# Designing an antibody Fv against a DUF2000 protein

The site on this DUF2000 domain-containing protein from Bacillota mixes greasy and charged chemistry. Leucine and valine side chains lie among aspartates, lysines and a glutamate on a largely helical surface, so a binder must cover hydrophobic groups while accommodating their charged neighbours. All structures and binding outcomes here are computed predictions, not assay measurements.

Target sequence: MKCIMIVDENLPTGIIANTTAALGISLASAVNGLIGKKLLDKDGRTHQGITNIPIPILTLSKEEIKVRYDELLEKQDEDIHVIGFSEIAQKSLNYDDYGVKLLGVSKSEINYLGLCLYGPKKKINKLTGNLKMLR

Starting Fv: VH: QVQLVQSGAEVKKPGASVKVSCKASGYTFTKLILNWVRQAPGQGLEWIGWILPKKGITKYNEKFKGRVTMTRDTSISTAYMELSRLRSDDTAVYYCATGSEEDYLLLGYWGQGTLVTVSS VL: DIQMTQSPSSLSASVGDRVTITCKASQNSSNNLAWFQQKPGKAPKALIYSTSKLQSGVPSRFSGSGSGTDFTLTISSLQPEDFATYYCQQWYNLVATFGQGTKLEIK

Predicted starting complex, target first:
């Protein structure tokens, strides 16, 4: 199993950071077992469990992210978890505002700041193997 | 310049139905939800529901589910709220209200209100 | 369903007083809370949205605060035109709920 995120590298750094944070929270809820156990340091302090898998962050343009997301949702491959973070979500005042705005738009009107993909390593590598790392 | 103009006052007998209209102007009618809120004499505000005109999607307060129907005619930018099986405690001023493109949920623009009186 | 409880139900105060009205939600919700002013015979007017954001054209003596279940509207120096009924209103899961109202009377 492999996880990757894809973001628009032209976004402000704070927006990229927030996008990947939101996607990470959604992934941890959608997929069990991604959070490791609590750990001790040599002073006996407890460290909260964090992700137990690598999460490489790759880049595409805004336009390419939309095409990729729309294709993945249309195919509905049961083996791949696909999570998108839209411009509508980023610009909404709260979750209810976000819900109303989504009801008013079609897929052609929605653009995405980032995606998270989680699934079998071979499938994820096939979808993402040619993408550049976020620098 | 957002305006919501409602139909005139109505007097109804118990058991009848009423249909109140709300004509919108000054914004793209299909983009925003349109809410209905009522206020009985001397009482507080009570949300009835909303309609999203683009797709006709509705959400109703559970208190009114089964008695309320919200519809719209996008060709004339008009929303309708129909309340059936009226009873005396449905006597109220009925308002339509909407938000803005910046905040879809803020009830910033209100119609003038429509008094519906239900009496024997 | 979320219930909204306002306190007090009525209040008498003098011009220049600081007035506080509270609103309590029956469960923790987002900070999607608004405050409205209504004068007799008129439609409500929005004062505050998103808990603390002042609506355009509303005097700065009005302010909102709170989070979770507890929210407050404050009028820092009451003016004669502030005589009205005040309502809180919250959105949760695309359902709107109003508080029962607070009638503000000037002594």
């Amino acid at each position: 199993m492999k996880c990757i995120m894809i973001v628009d590298e032209n976004l402000p750094t704070g927006i990229i950071a927030n996008t990947t944070a939101a996607l990470g929270i959604s992934l941890a809820s959608a997929v069990n077992g991604l959070i490791g156990k609590k750990l001790l340091d040599k002073d006996g302090r407890t460290h909260q469990g964090i992700t137990n898998i690598p999460i490489p962050i790759l880049t595409l343009s805004k336009e390419e992210i939309k095409v990729r997301y729309d294709e993945l949702l249309e195919k509905q491959d049961e083996d791949i978890h696909v999570i998108g973070f839209s411009e509508i979500a980023q610009k909404s005042l709260n979750y209810d505002d976000y819900g109303v705005k989504l009801l008013g738009v079609s897929k052609s009107e929605i653009n995405y700041l980032g995606l998270c993909l989680y699934g079998p390593k071979k499938k994820i590598n096939k979808l993402t193997g040619n993408l550049k790392m976020l620098r | 310049q957002v305006q919501l103009v409602q139909s005139g006052a109505e007097v109804k007998k118990p058991g009848a139905s009423v249909k109140v209209s709300c004509k919108a102007s000054g914004y793209t009618f299909t983009k925003l939800i349109l809410n209905w809120v009522r206020q009985a004499p001397g009482q507080g505000l009570e949300w009835i529901g909303w309609i999203l005109p683009k797709k006709g999607i509705t959400k109703y307060n559970e208190k009114f589910k089964g008695r309320v129907t919200m519809t719209r005619d996008t060709s004339i930018s008009t929303a309708y709220m129909e309340l059936s099986r009226l009873r005396s405690d449905d006597t109220a001023v009925y308002y339509c209200a909407t938000g803005s493109e910046e905040d879809y949920l803020l009830l910033g623009y209100w119609g003038q209100g429509t008094l519906v009186t239900v009496s024997s | 369903d979320i219930q909204m409880t306002q306190s007090p139900s009525s209040l008498s105060a003098s011009v220049g007083d600081r007035v506080t009205i509270t609103c309590k939600a029956s469960q923790n919700s987002s900070n999607n809370l608004a405050w409205f002013q209504q004068k007799p015979g008129k439609a409500p007017k929005a004062l505050i949205y998103s808990t603390s954001k002042l609506q355009s054209g509303v005097p700065s003596r009005f302010s909102g605060s709170g989070s979770g279940t507890d929210f407050t509207l404050t009028i820092s120096s009451l003016q004669p035109e502030d005589f009205a009924t005040y309502y809180c209103q919250q959105w949760y899961n695309l359902v709107a709920t109003f508080g029962q109202g607070t009638k503000l009377e000037i002594k």

Binder residues carry H: (heavy chain) or L: (light chain), and unprefixed residues belong to the target. Numbering runs sequentially along each chain rather than following an antibody scheme. Each variant is built on and compared with the reference, the best design so far, which is initially the starting Fv.

## 1. H:I33Y/H:W50L

H:Ile33 in CDR-H1 rests against Val100, and H:Trp50 in CDR-H2 grazes Leu103.

The variant underperforms in silico and is dropped. It has no reliably modelled binding mode, so its contacts are unknown. Tyrosine may crowd Val100, or the loss of tryptophan may leave a gap.

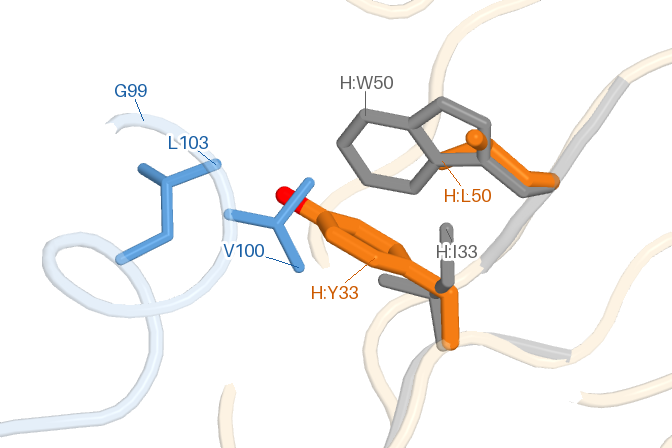
H:I33Y/H:W50L laid onto the earlier pose near Gly99, Val100 and Leu103, with old side chains in gray, new ones in orange and target residues in blue. Here and below, any dashes link polar atoms that lie close in one sampled model; the text follows the consensus of the predictions, so the two can differ.

## 2. H:Y104L/L:Y92R

In CDR-H3, H:Tyr104 lies across Val100 and Lys101. L:Tyr92 in CDR-L3 makes a backbone hydrogen bond to Asp96.

This design is expected to be a stronger binder and becomes the reference. H:Leu104 keeps the tyrosine's partners, while L:Arg92 only brushes Asp96. Leucine may fit better against valine and the hydrocarbon stem of lysine, and arginine may complement the nearby acids, though no salt bridge appears.

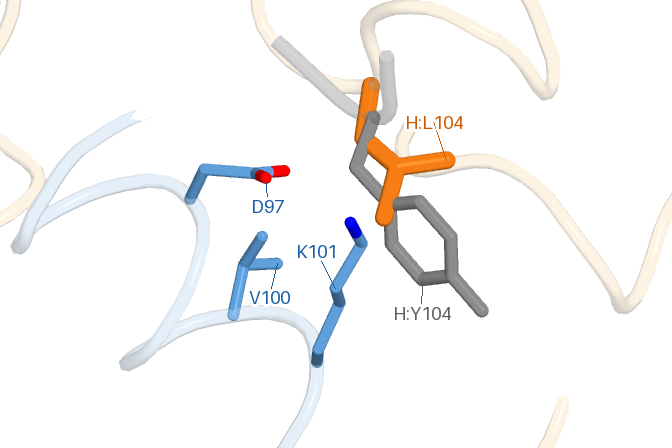
H:Y104L beside Asp97, Val100 and Lys101.

## 3. H:I33V/H:D103S

H:Ile33 contacts Val100. H:Asp103 in CDR-H3 leans on Leu93, and in the starting model it also lies near the like charge of Asp97.

The pair outperforms the reference in silico and is carried forward. H:Val33 touches Val100 only lightly, but H:Trp50 now packs there. H:Ser103 stays on Leu93, joined by H:Glu102, and H:Leu104 gains a backbone hydrogen bond to Asp97. Removing a negative charge plausibly lets the loop settle closer to Asp97, although the valine may also contribute.

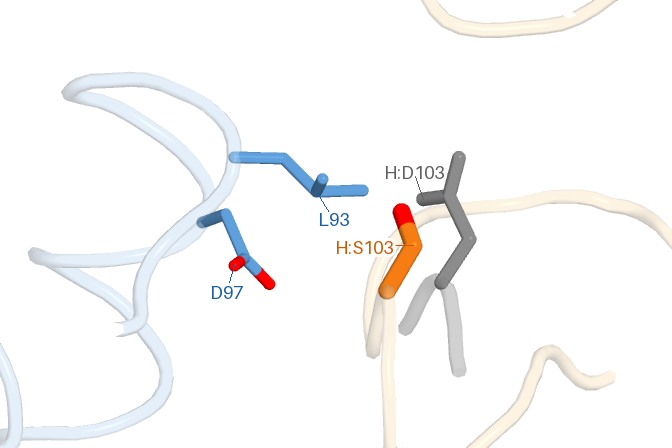
H:D103S with Leu93 and Asp97.

## 4. H:V33M/H:L104Y

H:Val33 skims Val100. H:Leu104 covers Val100 and Lys101 and has its backbone hydrogen bond to Asp97.

A weaker binder is expected, so the reference stands. H:Met33 packs against Val100 and H:Tyr104 retains the leucine's contacts. Some contacts form elsewhere, but H:Trp50 loses Val100, H:Glu102 loses Leu93 and L:Trp91 loses Asp96. The larger side chains may displace their neighbours.

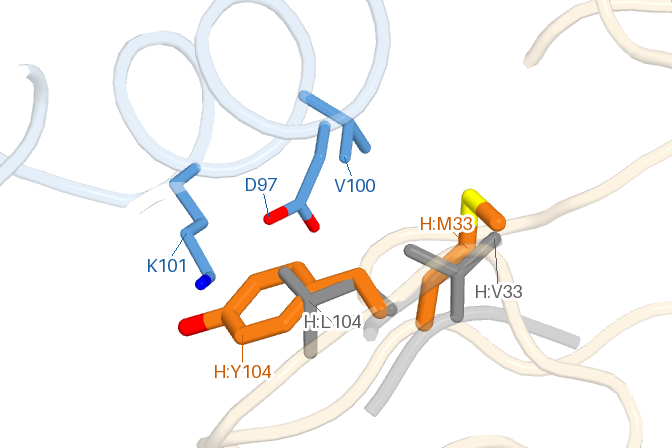
H:V33M/H:L104Y around Asp97, Val100 and Lys101.

## 5. H:L104K/L:R92N

H:Leu104 engages Asp97, Val100 and Lys101, whereas L:Arg92 has only a glancing contact with Asp96.

In silico, the variant underperforms by a wide margin and is discarded. The model finds no trustworthy pose. A lysine at H:104 would put positive charge beside Val100 and Lys101, a plausible penalty, but losing the arginine could matter too.

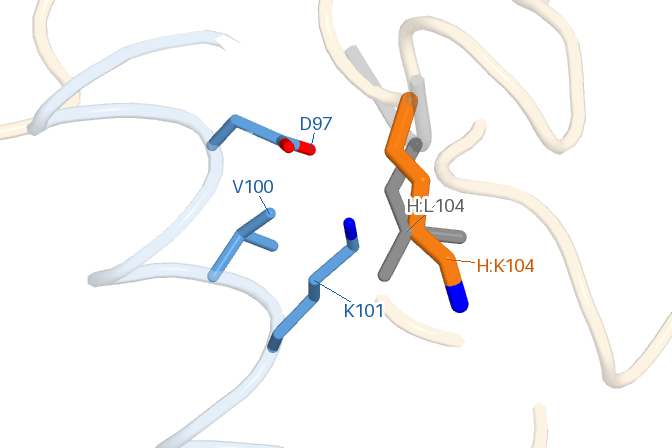
H:L104K with Asp97, Val100 and Lys101.

## 6. H:G108L/L:N32S

H:Gly108 in CDR-H3 has no persistent contact with the target. L:Asn32 in CDR-L1 sits against Asn94 and hydrogen-bonds to Asp96.

The result is expected to be a stronger binder and takes over as the reference. H:Leu108 also makes no lasting contact, and L:Ser32 merely grazes Asn94. H:Leu106 replaces H:Glu102 against Leu93. That more hydrophobic pairing could reflect a reshaped CDR-H3, but the changed residues' own contacts do not explain the gain.

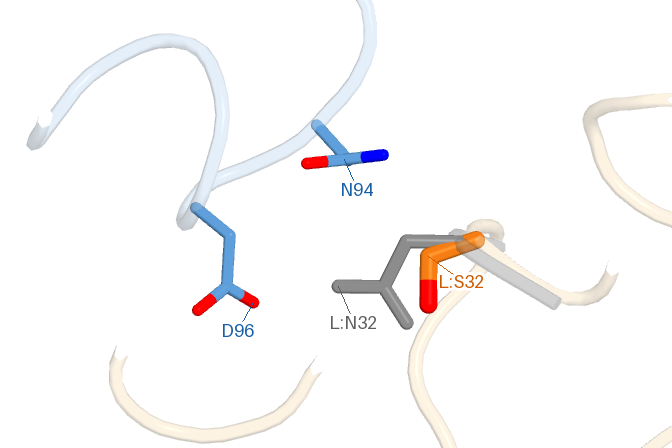
L:N32S near Asn94 and Asp96.

## 7. H:V33K/H:K54N

In the current reference, H:Val33 packs against Val100. H:Lys54 in CDR-H2 forms a salt bridge with Glu109 and a hydrogen bond to the Gly104 backbone.

This variant is expected to be a much weaker binder and is not kept. H:Lys33 still meets Val100, but H:Asn54 barely reaches Gly104, and H:Leu106 leaves Leu93. New CDR-H3 contacts with Asp97 do not appear to compensate. Both the lost salt bridge and a charge placed against valine are likely costs.

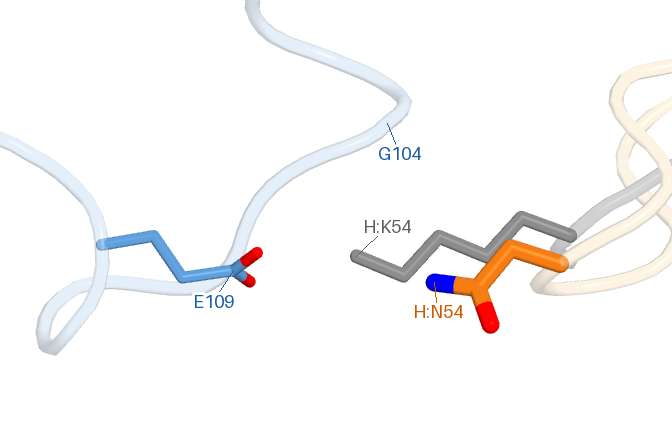
H:K54N with Gly104 and Glu109.

## 8. H:K55N/H:S100N

H:Lys55 in CDR-H2 passes lightly over Leu103, Gly104, Val105 and Ser106. H:Ser100 in CDR-H3 makes no consistent target contact.

These changes outperform the reference in silico, and the variant replaces it. H:Asn55 hydrogen-bonds to the Leu103 backbone, L:Leu94 gains packing against Gly99, and H:Asn100 has no stable partner on the target. Trading a loose lysine for a short, defined hydrogen bond is a likely benefit, though an indirect effect of H:Asn100 remains possible.

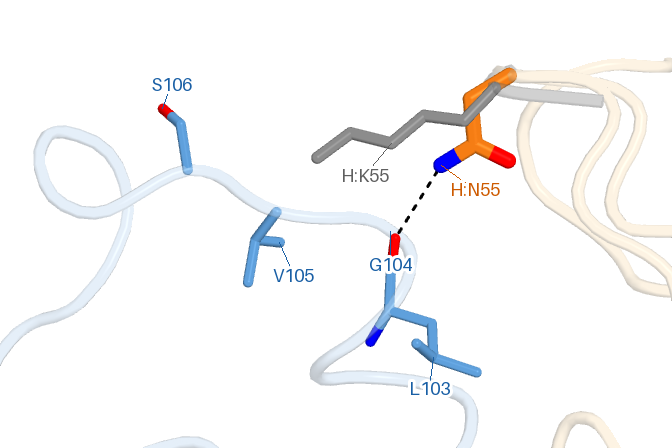
H:K55N alongside Leu103, Gly104, Val105 and Ser106.

## 9. L:S32G/L:L94I

L:Ser32 just touches Asn94. L:Leu94 in CDR-L3 makes a backbone hydrogen bond to Asp96 and nestles against Asp96, Gly99 and Val100.

The prediction is for a weaker binder, and neither change is kept. L:Gly32 loses contact, while L:Ile94 keeps Asp96 and Val100 but not Gly99. L:Asn31 picks up hydrogen bonds to Asn94 and Asp96, yet H:Val33, H:Trp50 and H:Leu106 lose Val100, Leu103 and Leu93, respectively. The polar gains seem a poor exchange for that hydrophobic packing.

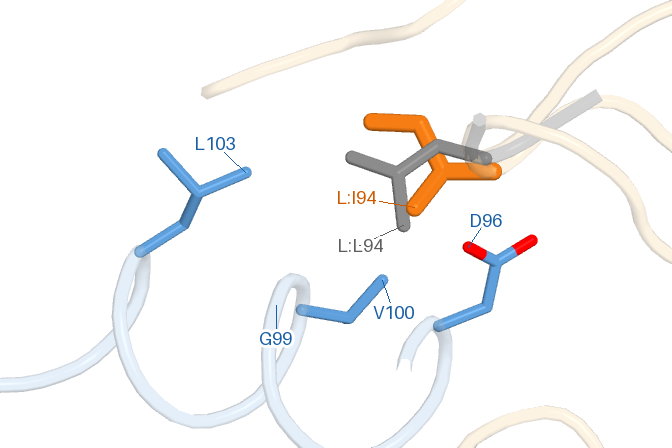
L:L94I among Asp96, Gly99, Val100 and Leu103.

## 10. H:S103G/H:L104G

H:Ser103 rests on Leu93, and H:Leu104 spans Val100 and Lys101 with a backbone hydrogen bond to Asp97.

The double glycine underperforms in silico, leaving the reference in place. H:Gly103 only brushes Leu93 and Asp97, and H:Gly104 only Asp97. H:Trp50, framework residue L:Tyr49 and L:Leu94 also lose packing. Removing these side chains probably uncovers Val100 and loosens the loop.

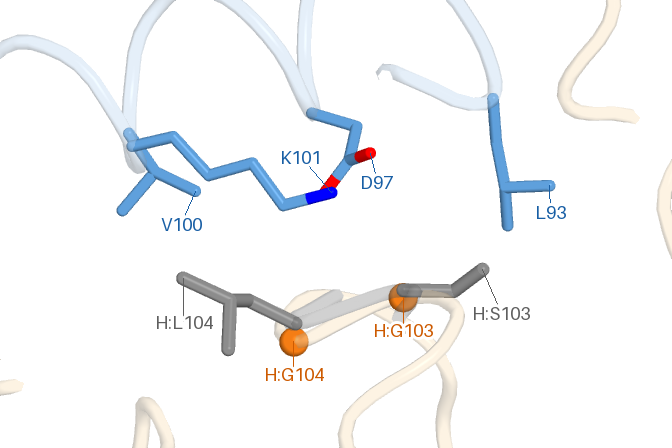
H:S103G/H:L104G facing Leu93, Asp97, Val100 and Lys101.

## 11. H:K54Y/H:N55Y

H:Lys54 bonds to Glu109 and the Gly104 backbone, and H:Asn55 to the Leu103 backbone.

With two tyrosines, the design is expected to be a weaker binder and is set aside. H:Tyr54 has no lasting contact, H:Tyr55 lies against Gly104, and H:Trp50 loses Leu103. Aromatic bulk apparently cannot replace the salt bridge and hydrogen bonds at this edge.

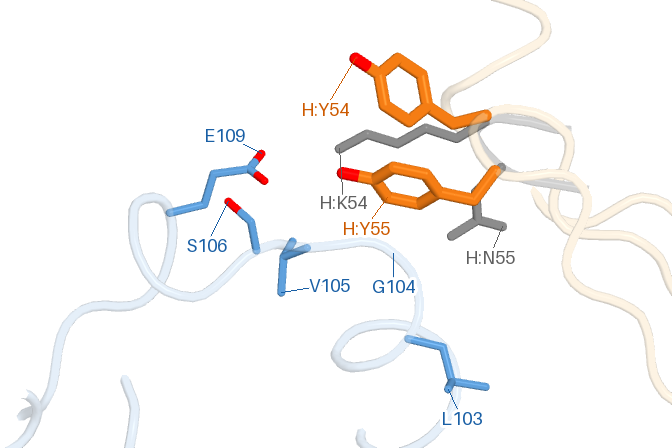
H:K54Y/H:N55Y near Leu103, Gly104, Val105, Ser106 and Glu109.

## 12. H:L104K/L:W91N

H:Leu104 contacts Asp97, Val100 and Lys101, while L:Trp91 in CDR-L3 packs against Asp96.

The variant heavily underperforms in silico and is dropped. The pose shifts, and H:Lys104 packs on Asp97 and Val100, forming a salt bridge with Asp97 but lying close to the positive Lys101. L:Asn91 disengages, H:Trp50 leaves Val100, and the bridge from H:Lys54 to Glu109 breaks. Charge repulsion and the missing tryptophan may both outweigh the new ion pair.

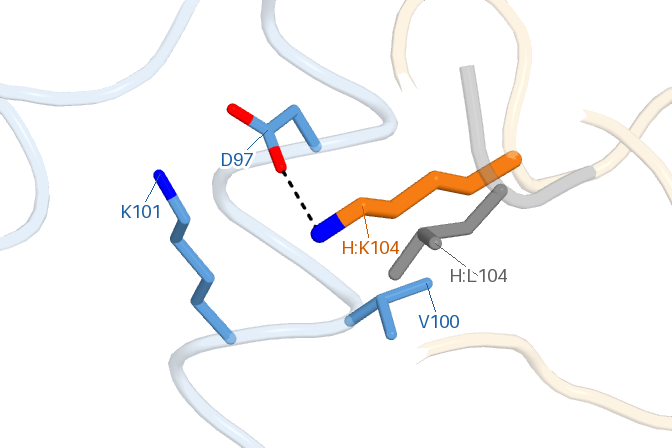
H:L104K with Asp97, Val100 and Lys101, the old binder laid onto the new pose.

## 13. H:I57V/L:K53N

H:Ile57 in CDR-H2 packs against Leu103, and L:Lys53 in CDR-L2 skims Leu93.

Predicted binding is essentially unchanged, so the reference stays. H:Val57 only grazes Leu103, and L:Asn53 makes no steady contact. These contacts appear to be peripheral and tolerant of trimming.

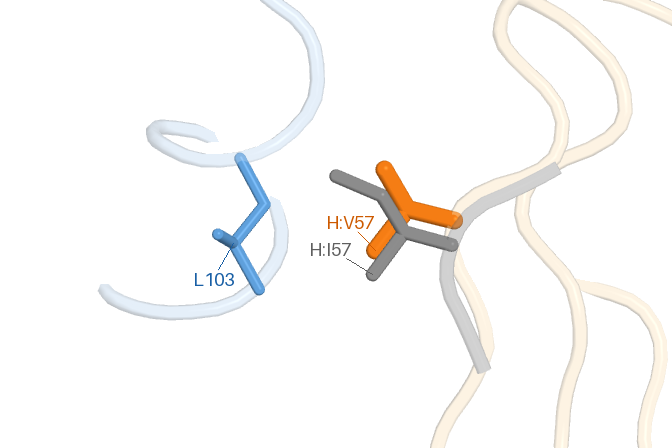
H:I57V next to Leu103.

## 14. H:S103G/H:L104I

H:Ser103 sits on Leu93, while H:Leu104 covers Val100 and Lys101 and makes its backbone hydrogen bond to Asp97.

The variant performs about level with the reference in silico and is not adopted. H:Gly103 lightly touches Leu93 and Asp97, and H:Ile104 preserves the leucine's contacts. Variant 10 differs only in having glycine at H:104, so its deficit points to the value of a hydrophobic side chain there.

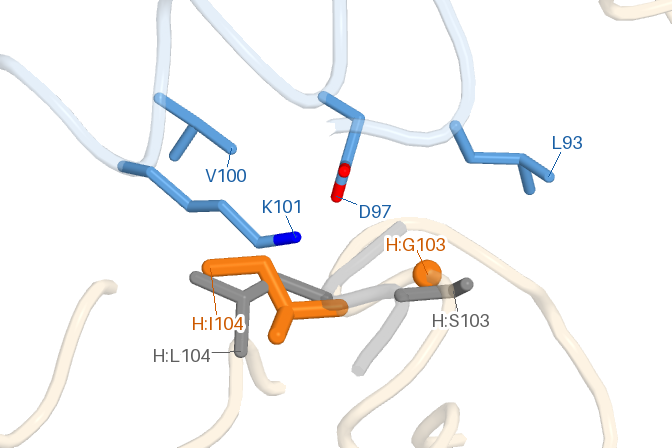
H:S103G/H:L104I with Leu93, Asp97, Val100 and Lys101.

## The best design

Variant 8 is the best overall and is expected to be a much stronger binder than the starting Fv, with a confidently modelled interface. It carries H:I33V/H:K55N/H:S100N/H:D103S/H:Y104L/H:G108L and L:N32S/L:Y92R.

Final Fv: VH: QVQLVQSGAEVKKPGASVKVSCKASGYTFTKLVLNWVRQAPGQGLEWIGWILPKNGITKYNEKFKGRVTMTRDTSISTAYMELSRLRSDDTAVYYCATGNEESLLLLLYWGQGTLVTVSS VL: DIQMTQSPSSLSASVGDRVTITCKASQNSSNSLAWFQQKPGKAPKALIYSTSKLQSGVPSRFSGSGSGTDFTLTISSLQPEDFATYYCQQWRNLVATFGQGTKLEIK

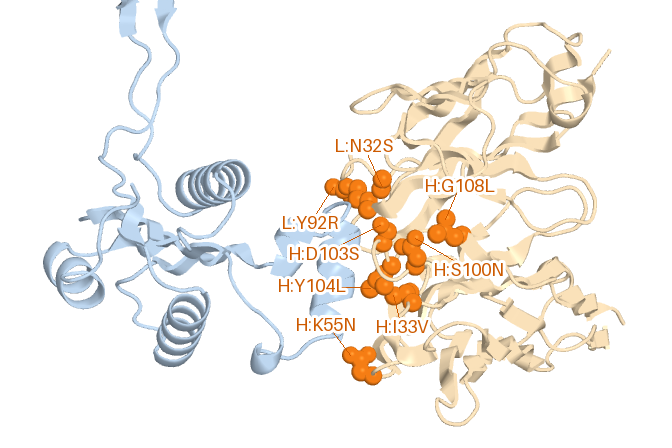
The final complex, with the target in pale blue, the binder in pale orange and side chains that differ from the start as orange spheres.

## What this target wants

The predictions favor hydrophobic cover over Val100, Leu103 and Leu93. Leucine or isoleucine at H:104 suits Val100 and the stem of Lys101, supported on Val100 by a compact H:Val33, H:Trp50, H:Leu105 and L:Leu94. H:Trp50 and H:Leu52 cover Leu103, while H:Leu106 and L:Tyr49 cover Leu93.

Around this core, they favor well-placed polar groups: lysine at H:54 for Glu109 and the Gly104 backbone, asparagine at H:55 for the Leu103 backbone, and a small neutral residue at H:103 near Asp97. Asp96 is held by backbone hydrogen bonds from L:Asn93 and L:Leu94, a hydrogen bond from L:Ser30 and packing from L:Trp91.

The models argue against bulk or charge at H:33, against lysine, glycine or tyrosine at H:104, and against giving up H:Lys54 or the tryptophans at H:50 and L:91. Because the changes come in pairs, most of these single-position preferences remain inferences.